Target: glutaredoxin from Actinomyces

Target sequence: MSGYTVTVFTKPDCQQCRMTTAMLDKVGVSYTAVPIEDYRSLMDVLWAMRLLTMPLVVVRDDGQTAASIGGRCAASWLDTATAYWGGFRPDSIRHWASVIQDSRGAEAAS

Starting minibinder sequence: SPSKKELKKILHRMKSSKEFMIEFVKDNGLGKKEVKNILVNYFRENYPEYFSPELIQKAVEKMKKIKDPKEIIEFMFSFFREHLLN

Modelled complex:
Amino acid sequence: MSGYTVTVFTKPDCQQCRMTTAMLDKVGVSYTAVPIEDYRSLMDVLWAMRLLTMPLVVVRDDGQTAASIGGRCAASWLDTATAYWGGFRPDSIRHWASVIQDSRGAEAAS
Amino acid sequence: SPSKKELKKILHRMKSSKEFMIEFVKDNGLGKKEVKNILVNYFRENYPEYFSPELIQKAVEKMKKIKDPKEIIEFMFSFFREHLLN
């Protein structure tokens, strides 16, 4: 039905990427890490938005993955995400860890 | 210049980042050079509207006398927090 997906766009030699995935692991959030260089249309959108700071973390609740970014849909794909941010942001990571865990608890309680 | 509510959010984000960085650096055995690069990239990339490249370079110059990686992290976060507060 629904659930959260977390995608982490990374680049080589990215210390903030390493910190982000290490913290996601520590707080128990499942994620998929993909290299930003494979998603050039998204890179162009991020440049235009002044948001090209790696990692880019994207949270979605509709099951779409980075594979959905093909062609001319990168801006819409990002704009329709539940949340996204750039760089290492531990407050965002802790927030979404809590939201994701609460969503599993709410499903069980209902 | 940020409002009081925005400032509180920024300071909370910085405190959370500092705490994790101290643990990350310890757990990975990172040295001074690696820690400097992490901190410079963090402040430049996540707070460009608050910290100029000149201010970041000033902090880098002041940290040169500090040898211990944990103390470098504490200094850098204190330096930029102090700048935001006045």

All structures and outcomes here are computed rather than measured, with each effect judged by comparing predicted interfaces.

## Trial 1: Met21

Does tryptophan in place of the binder's Met21 compromise recognition of the target?

Result: Yes, predicted recognition is severely compromised. Met21, on the binder's first helix, rests against target Met19, whereas the variant has no reliable bound arrangement. The large ring may not fit here. The starting sequence remains the working design.

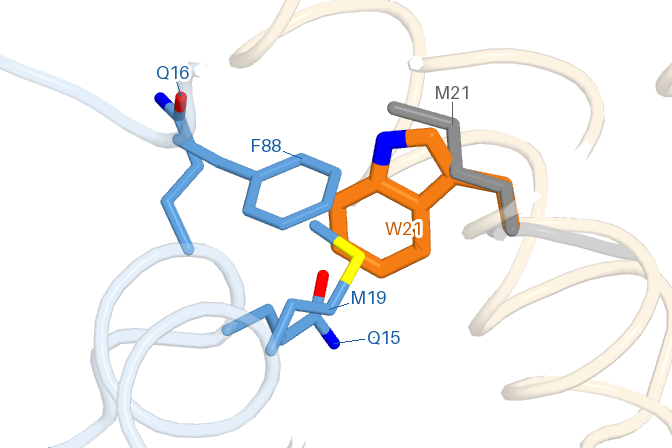
Tryptophan (orange) in place of Met21 (gray), with target Gln15, Gln16, Met19 and Phe88 in blue. In every panel, a dashed line is a polar contact in that particular model; a bond that most other predictions lack is treated as absent in the text.

## Trial 2: Phe24

What does isoleucine in place of the binder's Phe24 do to binding?

Result: It greatly weakens predicted binding. Phe24, on the first helix, lies against Arg18, Met19 and Ala22 of a target helix. With isoleucine, the binder cannot be placed with confidence, perhaps because a smaller, branched side chain cannot cover that surface.

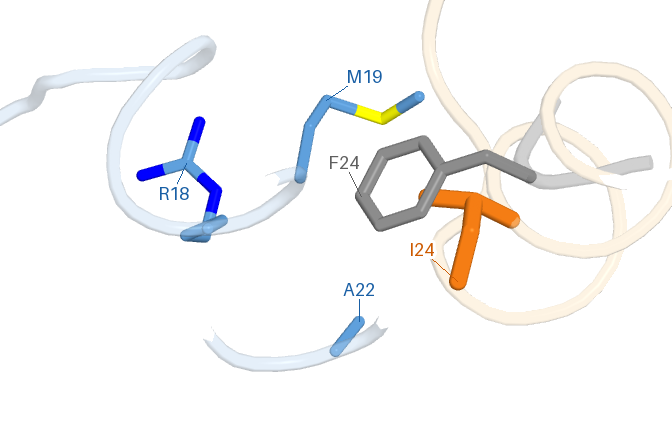
Isoleucine in place of Phe24, with target Arg18, Met19 and Ala22.

## Trial 3: Ser17

Would passing over methionine in place of the binder's Ser17 mean missing a better binder?

Result: No, drop it; predicted binding declines sharply. Ser17, on the first helix, sits against Pro90 of the target. The variant finds no convincing binding position, which suggests little room for a long side chain.

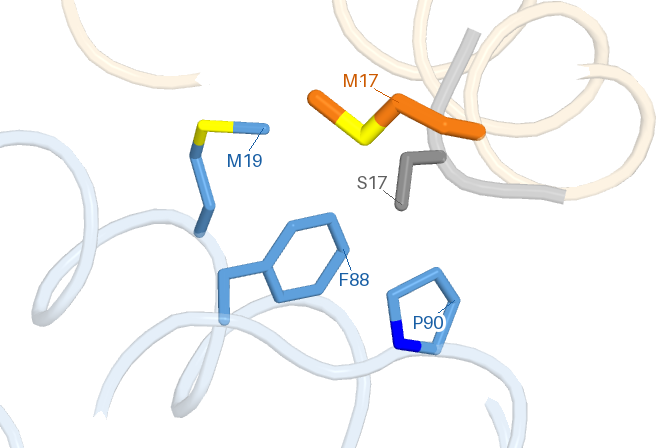
Methionine in place of Ser17, with target Met19, Phe88 and Pro90.

## Trial 4: Ser17

Does leucine in place of the binder's Ser17 compromise recognition?

Result: Yes, modelled recognition is compromised. Leucine keeps serine's contact with target Pro90 and also reaches Phe88, yet the design fares worse. Taken with methionine, this suggests that the site suits a small or polar residue.

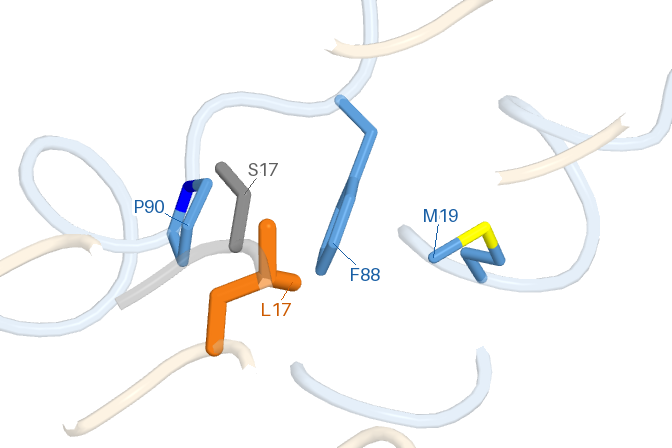
Leucine in place of Ser17, with target Met19, Phe88 and Pro90.

## Trial 5: Met21

What does isoleucine in place of the binder's Met21 do to binding?

Result: It greatly strengthens predicted binding and joins the working design. Methionine touches target Met19, while isoleucine makes no consistent target contact in this variant. Elsewhere, binder Ser17 gains a hydrogen bond to target Arg94, and binder Phe20 and Phe24 reach target Lys26 and Gln15, respectively. Binder Arg13 loses both its salt bridge to target Asp91 and its closeness to the target's like-charged Arg89. The benefit may be indirect, with the shorter side chain letting the helix settle better.

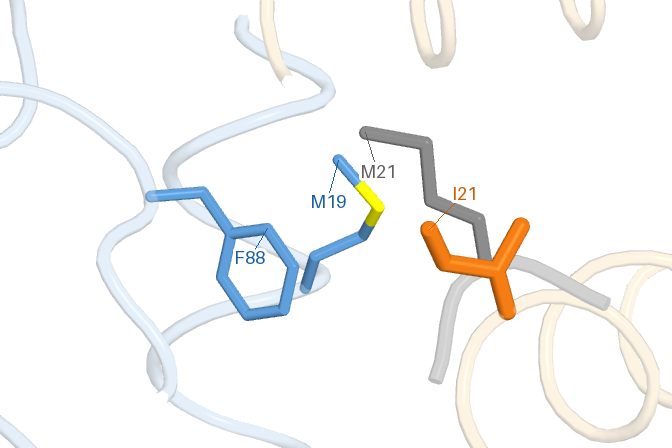
Isoleucine in place of Met21, with target Met19 and Phe88.

## Trial 6: Asn46

Would skipping aspartate in place of the binder's Asn46 mean missing a better binder?

Result: No, skip it; expected binding falls steeply. Asn46, on the second helix, hydrogen-bonds to the backbone of target Phe88. Aspartate only grazes target Gln16, Thr53, Gly87 and Phe88, and the binder shifts. Although similar in size, aspartate is charged and lacks the amide's hydrogen-bond donor, which may explain the loss.

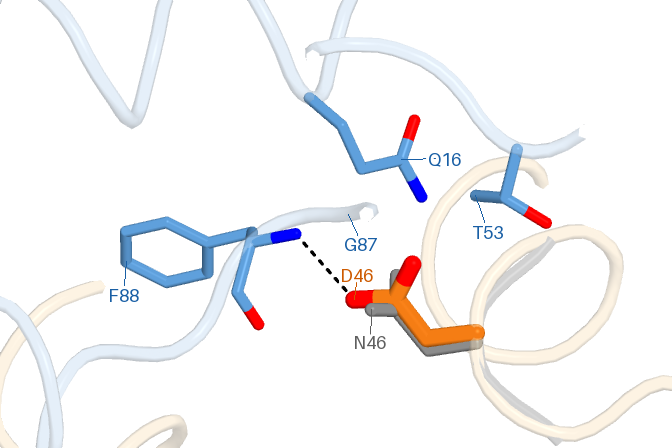
Aspartate in place of Asn46, with target Gln16, Thr53, Gly87 and Phe88.

## Trial 7: Ile38

Does lysine in place of the binder's Ile38 compromise recognition?

Result: Yes, predicted recognition suffers badly. Ile38, on the second helix, nestles against target Gln15 and Met19, but with lysine no dependable complex emerges. Burying a charge beside the target's nonpolar Met19 is plausibly costly.

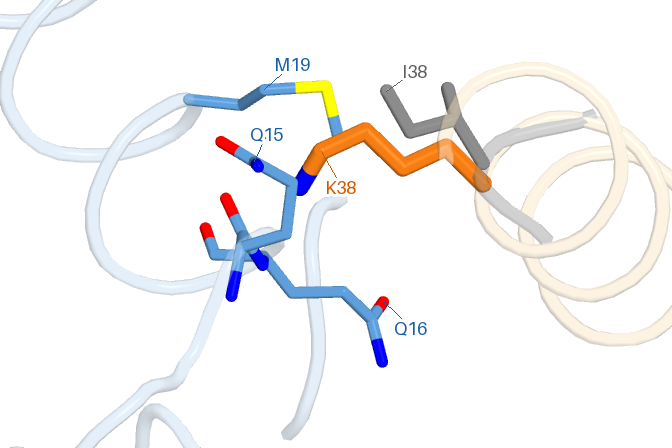
Lysine in place of Ile38, with target Gln15, Gln16 and Met19.

## Trial 8: Arg13

What does glutamate in place of the binder's Arg13 do to binding?

Result: It strengthens predicted binding and is carried forward alongside Ile21. Arg13, on the first helix, touches only target Asp91. The binder shifts so that glutamate lies along target Arg89, Pro90 and Asp91, with backbone-mediated hydrogen bonds to Asp91. Binder His12 and Ser16 also gain hydrogen bonds to that aspartate, while Ser16 and Ser17 lose theirs to target Arg94. The new network apparently outweighs these losses and the closeness of two negative charges.

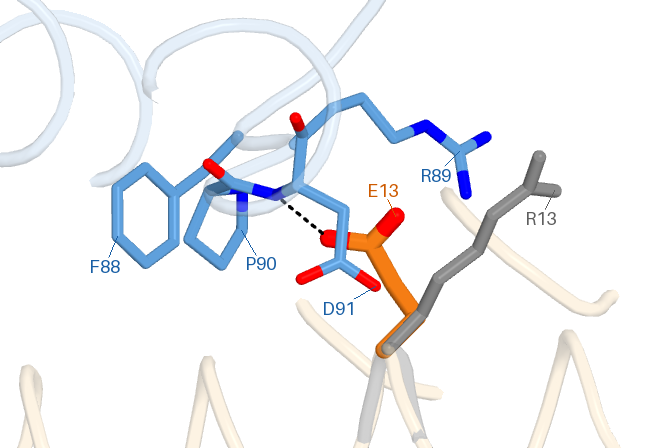
Glutamate in place of Arg13, with target Phe88, Arg89, Pro90 and Asp91.

## Trial 9: Phe24

Would leaving out tryptophan in place of the binder's Phe24 mean missing a better binder?

Result: No, it is predicted to bind about the same, so Phe24 stays. Tryptophan likewise covers target Arg18, Met19 and Ala22, and adds a hydrogen bond to Gln15. That gain may be offset as binder Phe20 loses touch with target Ala22, and binder Ile38 with target Met19.

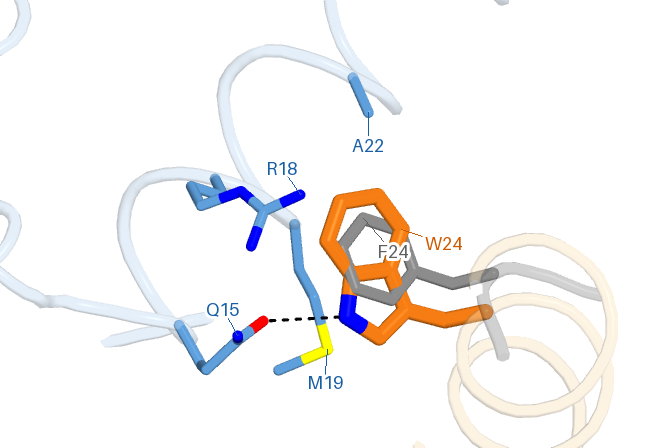
Tryptophan in place of Phe24, with target Gln15, Arg18, Met19 and Ala22.

## Trial 10: Asn46

Does tryptophan in place of the binder's Asn46 compromise recognition?

Result: Yes, computed recognition is far poorer. In the working design, Asn46 hydrogen-bonds to target Gln16, to the Phe88 backbone and, through its own backbone, to Arg89. Tryptophan loses these bonds and leans on target Arg89 and Asp91. The binder moves, probably to accommodate the ring, and its His12 loses the bond to target Asp91.

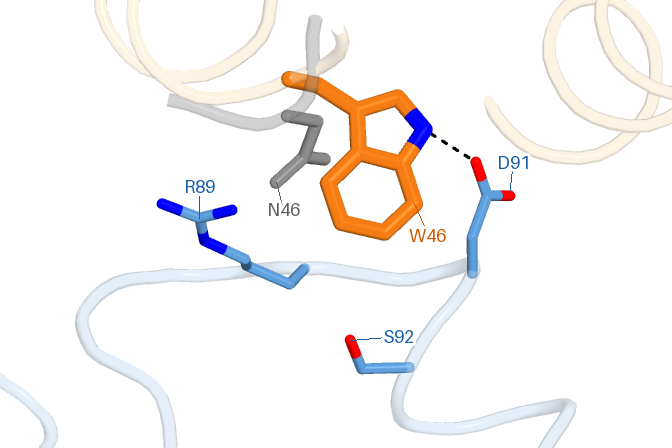
Tryptophan in place of Asn46, with target Arg89, Asp91 and Ser92.

## Trial 11: Phe24

What does leucine in place of the binder's Phe24 do to binding?

Result: It weakens modelled binding drastically. Without the ring against target Arg18, Met19 and Ala22, the binder's placement becomes uncertain. Since isoleucine also fares badly and tryptophan is tolerated, this patch seems to need a broad aromatic face.

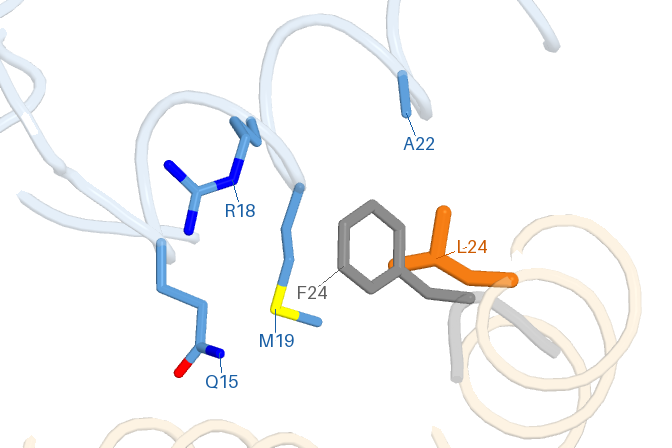
Leucine in place of Phe24, with target Gln15, Arg18, Met19 and Ala22.

## Trial 12: Glu45

Would dropping lysine in place of the binder's Glu45 mean missing a better binder?

Result: No, drop it; predicted binding is much weaker. Glu45, on the second helix, hydrogen-bonds to target Gln16. Lysine trades this for a backbone hydrogen bond to target Arg89, bringing positive charges together, while binder Glu13 loses contact with target Arg89 and Pro90. Repulsion and the lost contacts may both contribute.

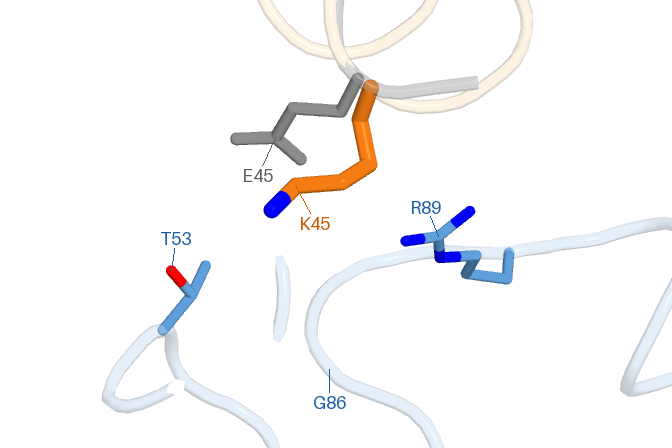
Lysine in place of Glu45, with target Thr53, Gly86 and Arg89.

## Trial 13: Asn46

Does glutamate in place of the binder's Asn46 compromise recognition?

Result: Yes, predicted recognition is greatly reduced. Glutamate forms a salt bridge with target Arg89 and a hydrogen bond to the Asp91 backbone. However, it sits near that aspartate's negative charge and gives up asparagine's bonds to target Gln16 and Phe88. Every replacement tried here loses the Phe88 backbone bond, suggesting that the small, neutral amide matters.

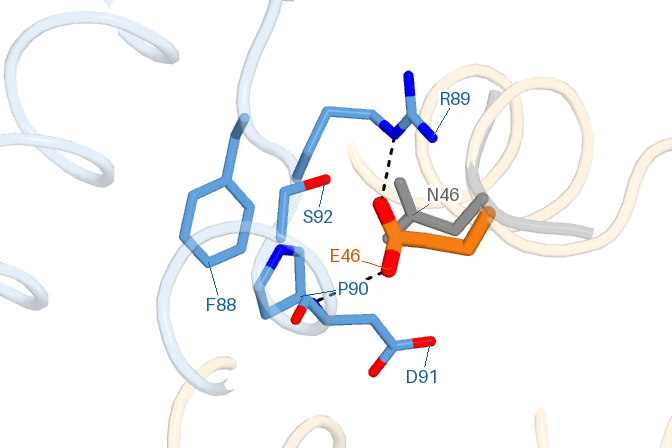
Glutamate in place of Asn46, with target Phe88, Arg89, Pro90 and Asp91.

## Trial 14: Ile38

What does serine in place of the binder's Ile38 do to binding?

Result: Nothing notable; predicted binding holds steady, and Ile38 stays. Serine still touches target Gln15 but no longer reaches Met19. That contact therefore looks dispensable, and lysine's penalty more likely reflects its charge or length.

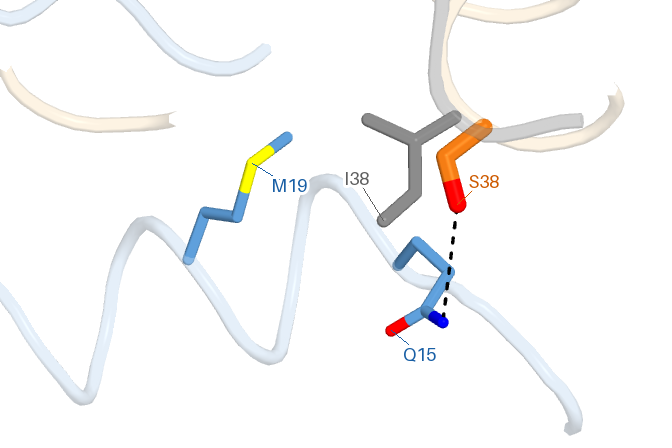
Serine in place of Ile38, with target Gln15 and Met19.

## Trial 15: Phe20

Would setting aside leucine in place of the binder's Phe20 mean missing a better binder?

Result: No, set it aside; computed binding declines severely. Phe20, on the first helix, spans target Met19, Ala22, Met23 and Phe88. The leucine variant has no trustworthy fit, perhaps because it cannot fill this hydrophobic patch.

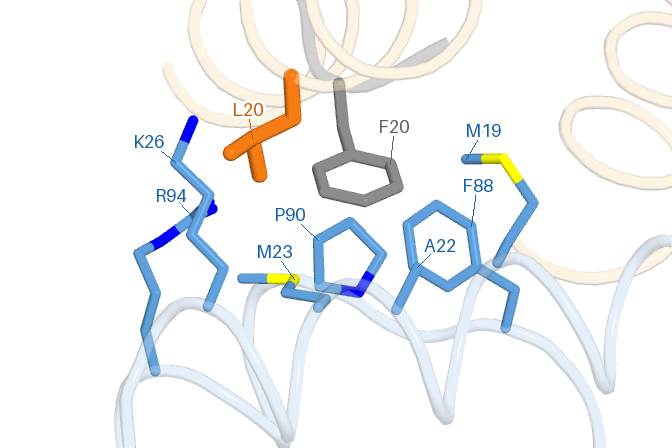
Leucine in place of Phe20, with target residues including Met19, Ala22, Met23 and Phe88.

## Trial 16: Asn28

Does glutamine in place of the binder's Asn28 compromise recognition?

Result: No, predicted recognition is essentially unaffected. Both amides hydrogen-bond to target Arg18 from the binder's first helix, so the extra length seems tolerated. The working design keeps Asn28.

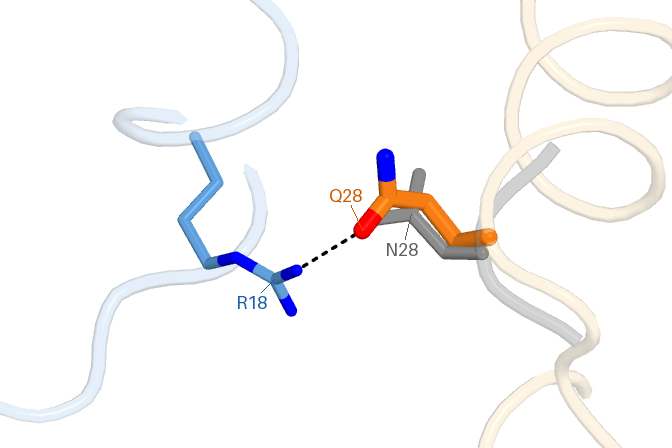
Glutamine in place of Asn28, with target Arg18.

## The final design

The best design carries isoleucine in place of Met21 and glutamate in place of Arg13, and is predicted to bind far better than the start.

Final sequence: SPSKKELKKILHEMKSSKEFIIEFVKDNGLGKKEVKNILVNYFRENYPEYFSPELIQKAVEKMKKIKDPKEIIEFMFSFFREHLLN

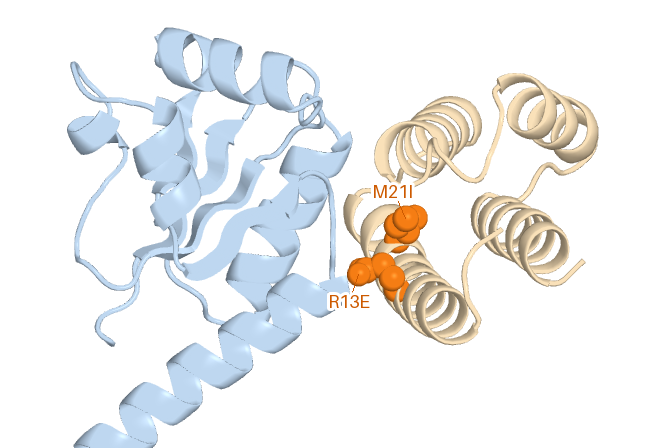
The final complex, with the target pale blue, the binder pale orange, and its Glu13 and Ile21 side chains as orange spheres.

## What this target wants from a binder

The predictions favor aromatic rings at binder positions 20 and 24, covering the surface around target Met19 and Ala22. Phenylalanine serves at both, and tryptophan is tolerated at 24. Nearby, they favor a small serine at 17 and isoleucine at 21.

Polar contacts complete the modelled interface. Binder His12, Glu13 and Ser16 engage target Asp91, binder Glu45 and Asn46 bond to target Gln16, and Asn46 also holds the target's Phe88 backbone. There is some latitude at binder position 28, which accepts glutamine, and at 38, which accepts serine.

In the binder, the predictions disfavor aliphatic substitutions for either ring, larger hydrophobic residues at 17, tryptophan at 21, lysine at 38 or 45, and acidic or bulky residues at 46.